The nanobody covered a surface built mostly of β-strands on the iron-sulfur cluster assembly protein CyaY from Burkholderiales, where nonpolar side chains lay among polar ones. All structures and effects on binding described here came from a structure prediction model, and none was measured at the bench.

Target sequence: MTDLEFLNLAELLLRHVEASCDRFNDETDADIDAQRAGGMVTLSFANGSQIVLNQQKPLHEMWLAAKSGGYHFKWQEGAWTDTKGQGEMLQILSREASAQSGLSLAF

Starting nanobody: EVQLAESGGGLVEPGGSLRLSCAASGRTDNIFIMGWGRQAPGKQRELVATINLVDKTKYVDSVKGRFTISRDNAKNTVYLQMNSLKPEDTAVYYCNAKTMDEDKGVLDSWGQGTQVTVSS

The predicted pose of the binder on its target:
């Protein structure tokens, strides 16, 4: 995987996350503030907690930090897969955002 | 680990101004929000102002229009300009950094605090 290939895949993921938060705010009372800074998206929840997604270009990884802990993902077989084999990134993000919002959210 | 050093506190008359500074050192590459909290005697600490990596700011209502958070170009120092100070602003002011920890997730780090006293 080249740096350019990684950056393109990461950008698509970050845009999907932002669009999903817009959808949640339109369809539910989630009120998630999604803020983009280059290769980083910060999700802020009504309870004052955050989830942060960040590119790690030297590793070709996407990192996720939530209230519960940190997670690392690599692009494998058409998906962002946890480096510890615990699942797919959007599933983990959905779980953590649901916990921090108190709603059922699916990214 | 990030370390935070505050300065600029002091005694000021009502209506006066102070400028607080916070220098971040140590590991700073994982900071995604910086801010200022305060703790008045007998009260819980509250965040009063935050600034993110793209200079978007948030304030609690009690300080809007009076306090301004800013950051220098190095992204390692934040300031709190406090104008029109009131006795109810009397508190210890703490610098805050929110960081991405690779194992623990989102962490809050706090400085040692600087005293601000607004008294006639």

Residues were numbered sequentially along each chain, not by an antibody scheme. Each mutant was made from the best design so far, the incumbent, and compared with it.

E102Y replaced a CDR3 glutamate that lay against target Trp63 and His72, with a backbone hydrogen bond to the latter. Predicted binding was stronger than in the starting design, and the change was kept. Tyrosine had the same partners, but its ring probably suited these aromatic neighbours better than a flexible, charged chain did.

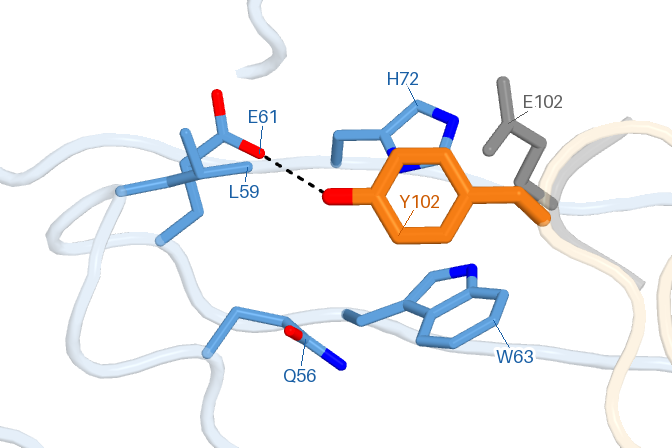
E102Y, with the old side chain in gray, the new one in orange, and target Gln56, Leu59, Glu61, Trp63 and His72 in blue. Here and below, any dashes link polar atoms that lie close in one sampled model; a bond that most other predictions lack is treated as absent in the text.

D103T altered the next CDR3 residue, an aspartate whose backbone hydrogen-bonded to that of target Gly70. The change was predicted to make the binder far less potent, and it was dropped. The mutant could not be placed reliably on the target. A β-branched residue may have disturbed the loop as it then stood, though a backbone contact alone did not explain the loss.

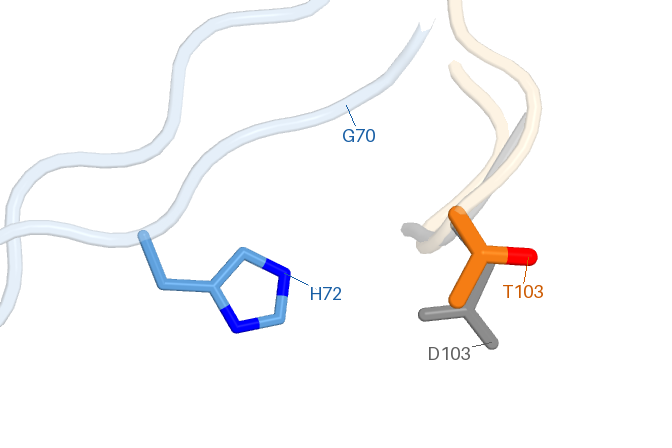
D103T beside target Gly70 and His72.

G105Y put a large ring on a CDR3 glycine that grazed target Ala65, Ala66, Gly69 and Gly70. The mutant was predicted to associate far less readily than the incumbent. No dependable binding arrangement emerged. The loop probably lacked room for a side chain here, or needed backbone angles that glycine adopts most easily.

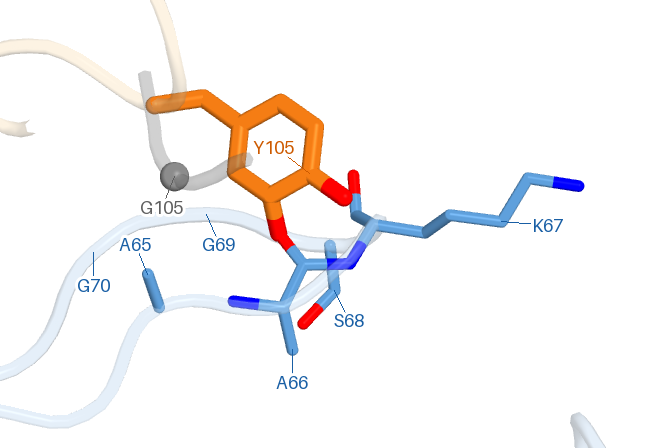
G105Y with the target stretch from Ala65 to Gly70.

I33S exchanged a CDR1 isoleucine resting on target Gln50 for a small polar residue. Modelled binding was weaker than in the incumbent. Serine held no steady contact with the target, and a new contact between binder Met100 and target Leu64 evidently did not compensate. Nonpolar bulk seemed useful at this position.

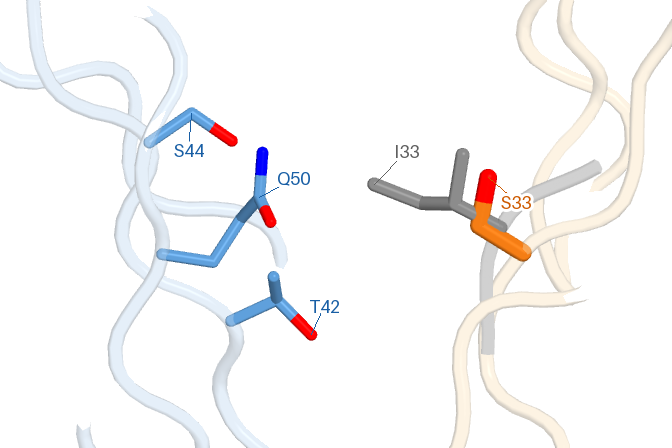
I33S near target Thr42, Ser44 and Gln50.

Y102L removed the CDR3 ring that lay against target Trp63 and His72. The change was expected to leave the binder less potent than the incumbent. Leucine still touched both residues but lost the backbone hydrogen bond to His72, while binder Asp103 gained a salt bridge to target Lys84. Hydrophobic contact alone apparently could not replace tyrosine.

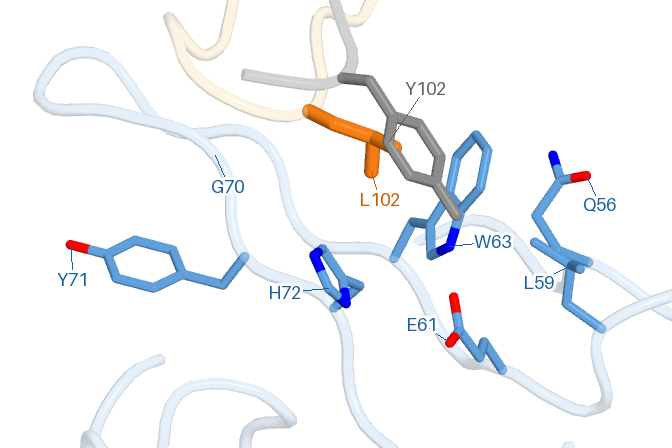
Y102L among target Glu61, Trp63, Tyr71 and His72.

N52H enlarged a CDR2 asparagine that only just reached target Gln35. The mutant was predicted to associate more readily and became the incumbent, carrying E102Y with it. Histidine packed against target Gln35 and Thr42 and hydrogen-bonded to Thr42. Binder Val54 also gained a contact with Gln35, while binder Lys56 lost one. The imidazole probably spanned a gap and offered a polar partner to the threonine.

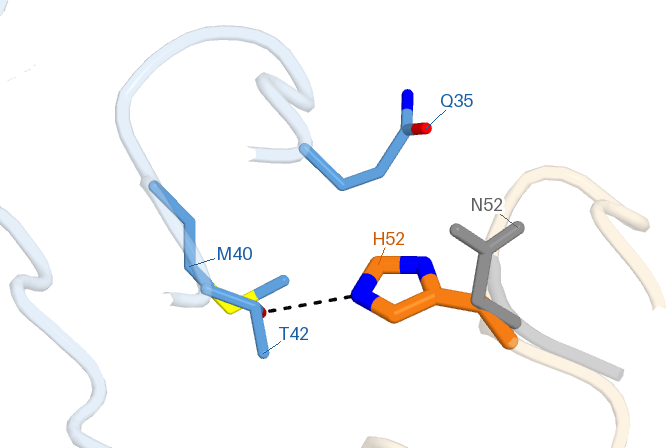
N52H with target Gln35, Met40 and Thr42.

Y102H put a smaller polar ring in place of the CDR3 tyrosine touching target Trp63 and His72. Computed binding was about as strong as in the incumbent, so tyrosine stayed. Histidine kept both packing contacts without the backbone hydrogen bond, and binder Lys56 returned to target Gln35. An aromatic ring with polar atoms seemed an adequate substitute.

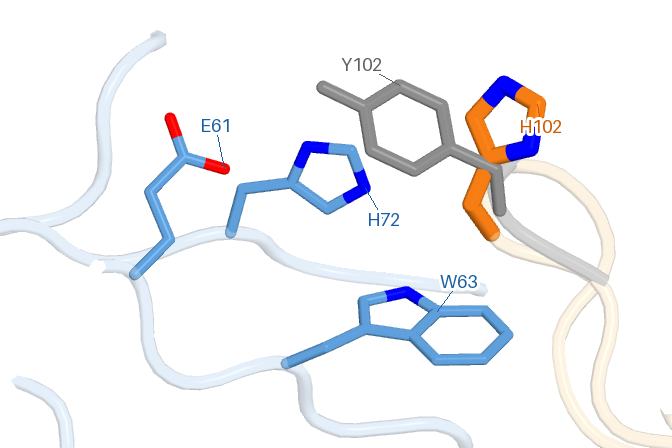
Y102H beside target Glu61, Trp63 and His72.

I33R introduced a long, positively charged chain where the CDR1 isoleucine met target Gln50. The change was predicted to render the binder far less potent. The model found no convincing complex, leaving no contacts to inspect. Together with the serine result, this suggested a preference for a medium-sized nonpolar residue.

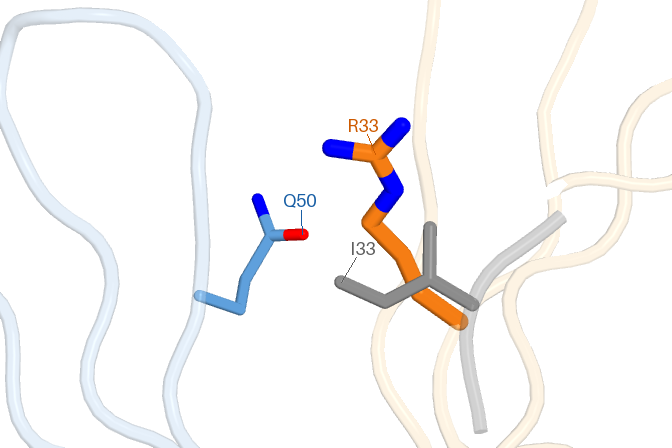
I33R next to target Gln50.

Y102F removed only the hydroxyl from the CDR3 tyrosine beside target Trp63 and His72. The mutant was computed to associate less readily than the incumbent. Phenylalanine retained the packing and the backbone hydrogen bond, so the contacts did not explain the drop. Since histidine had matched tyrosine while leucine and glutamate fell short, the position appeared to favor a ring and a polar group together.

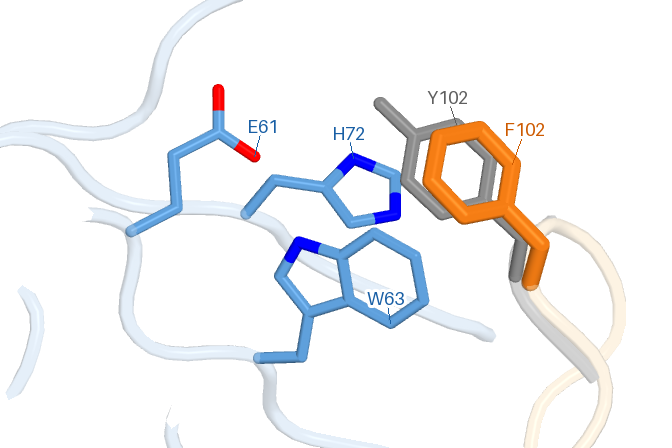
Y102F with target Glu61, Trp63 and His72.

K104T shortened a CDR3 lysine that skimmed the target from Ala66 to Gly70. Predicted binding was weaker than in the incumbent. Threonine brushed only target Ser68, Gly69 and Gly70. Binder Tyr102 shifted its packing from target His72 to Leu64 and Ala65, and binder Lys98 gained a hydrogen bond to the backbone of target Gly48. Lysine may have influenced how the loop sat, but these exchanges gave no clear cause.

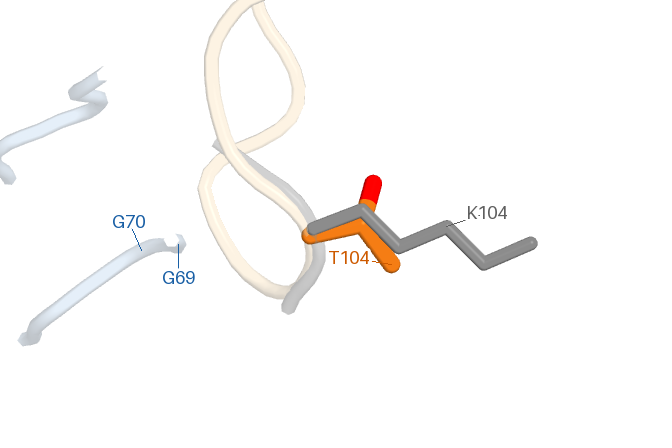
K104T near target Gly69 and Gly70.

H52G stripped away the CDR2 side chain that touched target Gln35 and hydrogen-bonded to Thr42. The change was expected to make the binder far less potent. No trustworthy placement was found. Glycine presumably left a gap where histidine had reached the target, and it may also have loosened the loop.

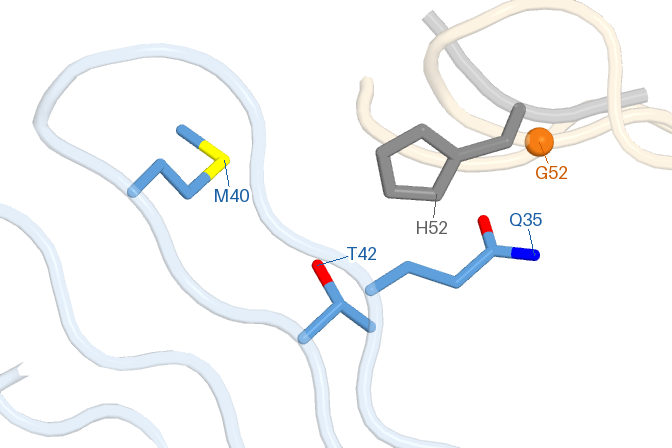
H52G with target Gln35, Met40 and Thr42.

G105R placed arginine at the CDR3 glycine lying lightly against target Ala65, Ala66, Gly69 and Gly70. The mutant was predicted to associate far less readily than the incumbent. As with tyrosine, the model could not settle on a complex. The same response to two chemically different large residues pointed to crowding or backbone geometry.

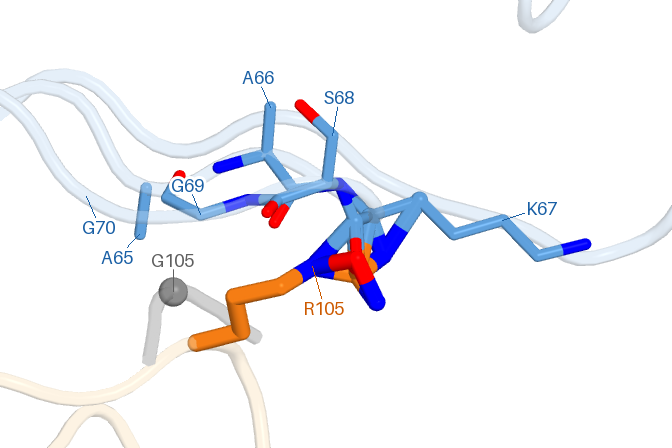
G105R alongside target residues Ala65 to Gly70.

K98Q neutralized a CDR3 lysine that leaned on target Gln50. Modelled binding was weaker than in the incumbent. Glutamine scarcely reached Gln50, although binder Val106 now met that residue and binder Lys56 touched target Gln35. Lysine's length probably mattered, but its charge could also have contributed.

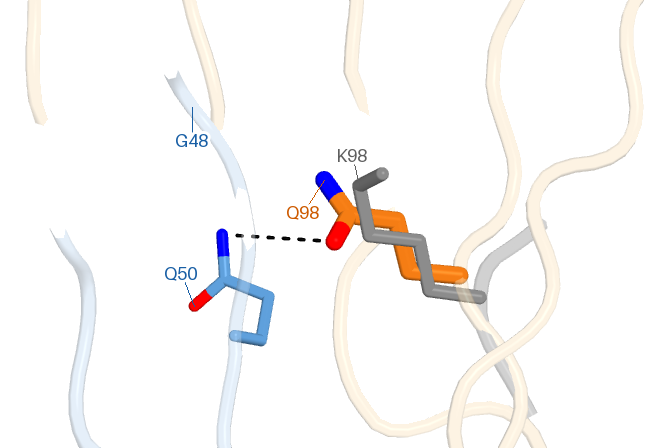
K98Q near target Gly48 and Gln50.

M100A trimmed a CDR3 methionine that contacted target Met40, Val52 and Ala65. The change was predicted to render the binder more potent, and it joined E102Y and N52H in the incumbent. Alanine touched only Val52, but binder Tyr102 gained packing against target Val52, Asn54 and Leu64 while giving up its packing against His72. The smaller residue probably let the tyrosine settle closer to the strands.

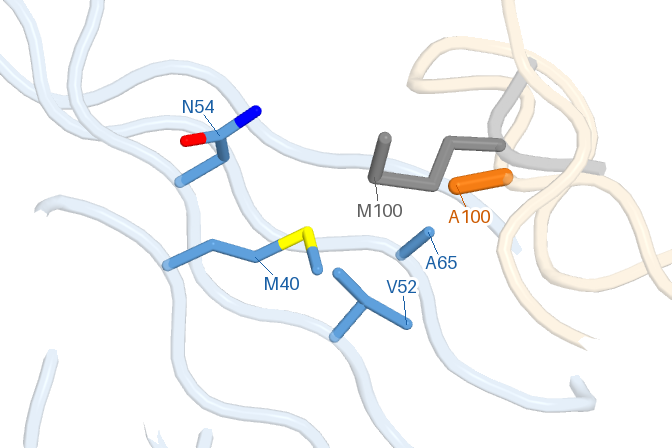
M100A with target Met40, Val52, Asn54 and Ala65.

D103T was made again on this incumbent, where the CDR3 aspartate still shared a backbone hydrogen bond with target Gly70. The mutant was predicted to associate about as readily, and aspartate was retained. Threonine preserved the bond. The earlier large penalty therefore seemed to depend on the surrounding sequence. Both N52H and M100A had entered since then, so the new tolerance could not be assigned to either alone.

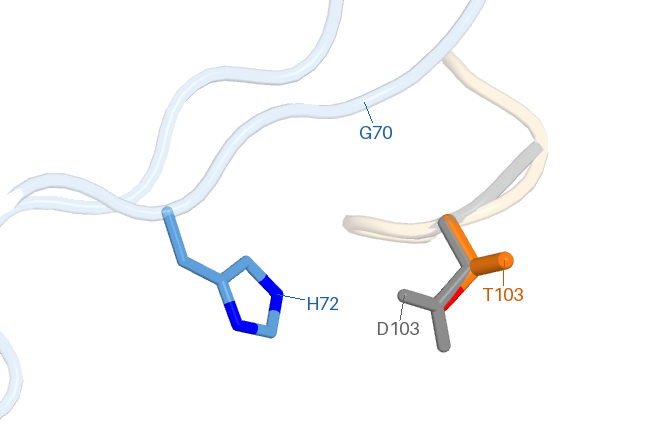
D103T with target Gly70 and His72.

K58E reversed the charge of a CDR2 lysine that formed a salt bridge with target Asp33. Computed binding was far weaker than in the incumbent. The mutant had no reliable docked arrangement. Most likely, an attractive ion pair had become a repulsion between two carboxylates.

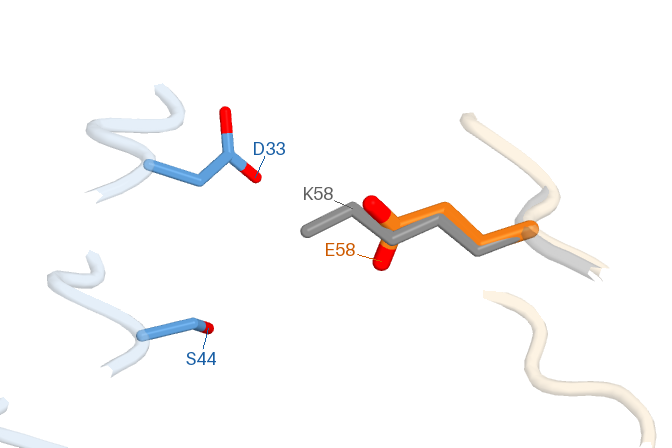
K58E laid onto the earlier design's pose, near target Asp33 and Ser44.

I33L swapped the CDR1 isoleucine against target Gln50 for its isomer. The change was expected to leave the binder about equally potent, and isoleucine stayed. Leucine made only glancing contact with Gln50. Close packing on that residue may thus have mattered less than having an aliphatic side chain of this size, perhaps to support the binder's own loops.

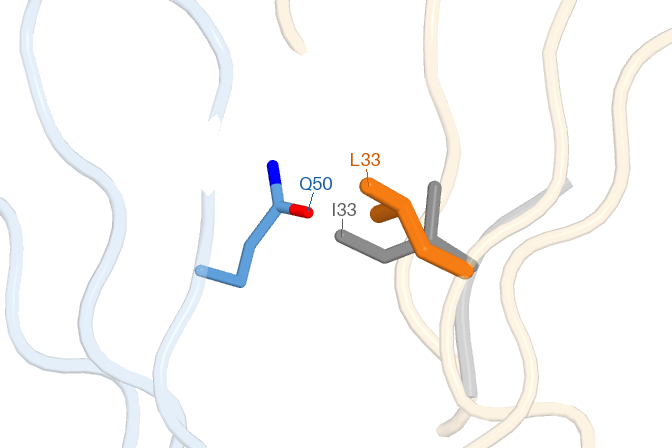
I33L beside target Gln50.

The best design overall carried N52H, M100A and E102Y. It was predicted to bind far better than the starting nanobody, with a confidently modelled interface.

Final nanobody: EVQLAESGGGLVEPGGSLRLSCAASGRTDNIFIMGWGRQAPGKQRELVATIHLVDKTKYVDSVKGRFTISRDNAKNTVYLQMNSLKPEDTAVYYCNAKTADYDKGVLDSWGQGTQVTVSS

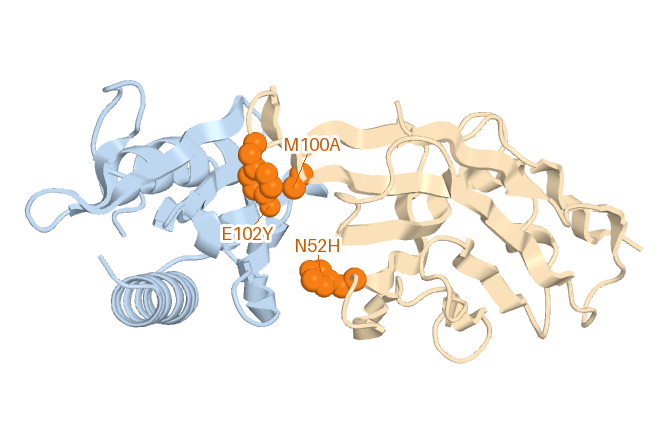
The whole final complex, with the target in pale blue, the binder in pale orange and the side chains that differ from the start as orange spheres.

The predictions favored a CDR3 that combined backbone pairing with aromatic packing. Binder Tyr102, Asp103 and Val106 made backbone-to-backbone hydrogen bonds with target Tyr71, Gly70 and Ala66, respectively, and Tyr102 covered target Val52, Asn54, Trp63, Leu64 and Ala65. Binder position 102 did best with a polar aromatic residue, tyrosine or histidine, and position 100 did better with alanine than with methionine. Lysine was preferred to glutamine at 98 and to threonine at 104, and glycine was strongly preferred at 105.

In CDR2, the predictions favored a histidine at 52 that could reach target Gln35 and Thr42, and a positive charge at 58 facing target Asp33, which binder Lys56 also engaged in the final complex. In CDR1, they favored isoleucine or leucine at 33. Binder Phe32, Leu53 and Val54 supplied further nonpolar packing but were never varied. The changes to avoid most, by prediction, were a bulky residue at binder position 105, an acid at 58, arginine at 33 and loss of the side chain at 52. Threonine at 103 was tolerated in only one of two backgrounds, so a result at that position was best rechecked after other changes.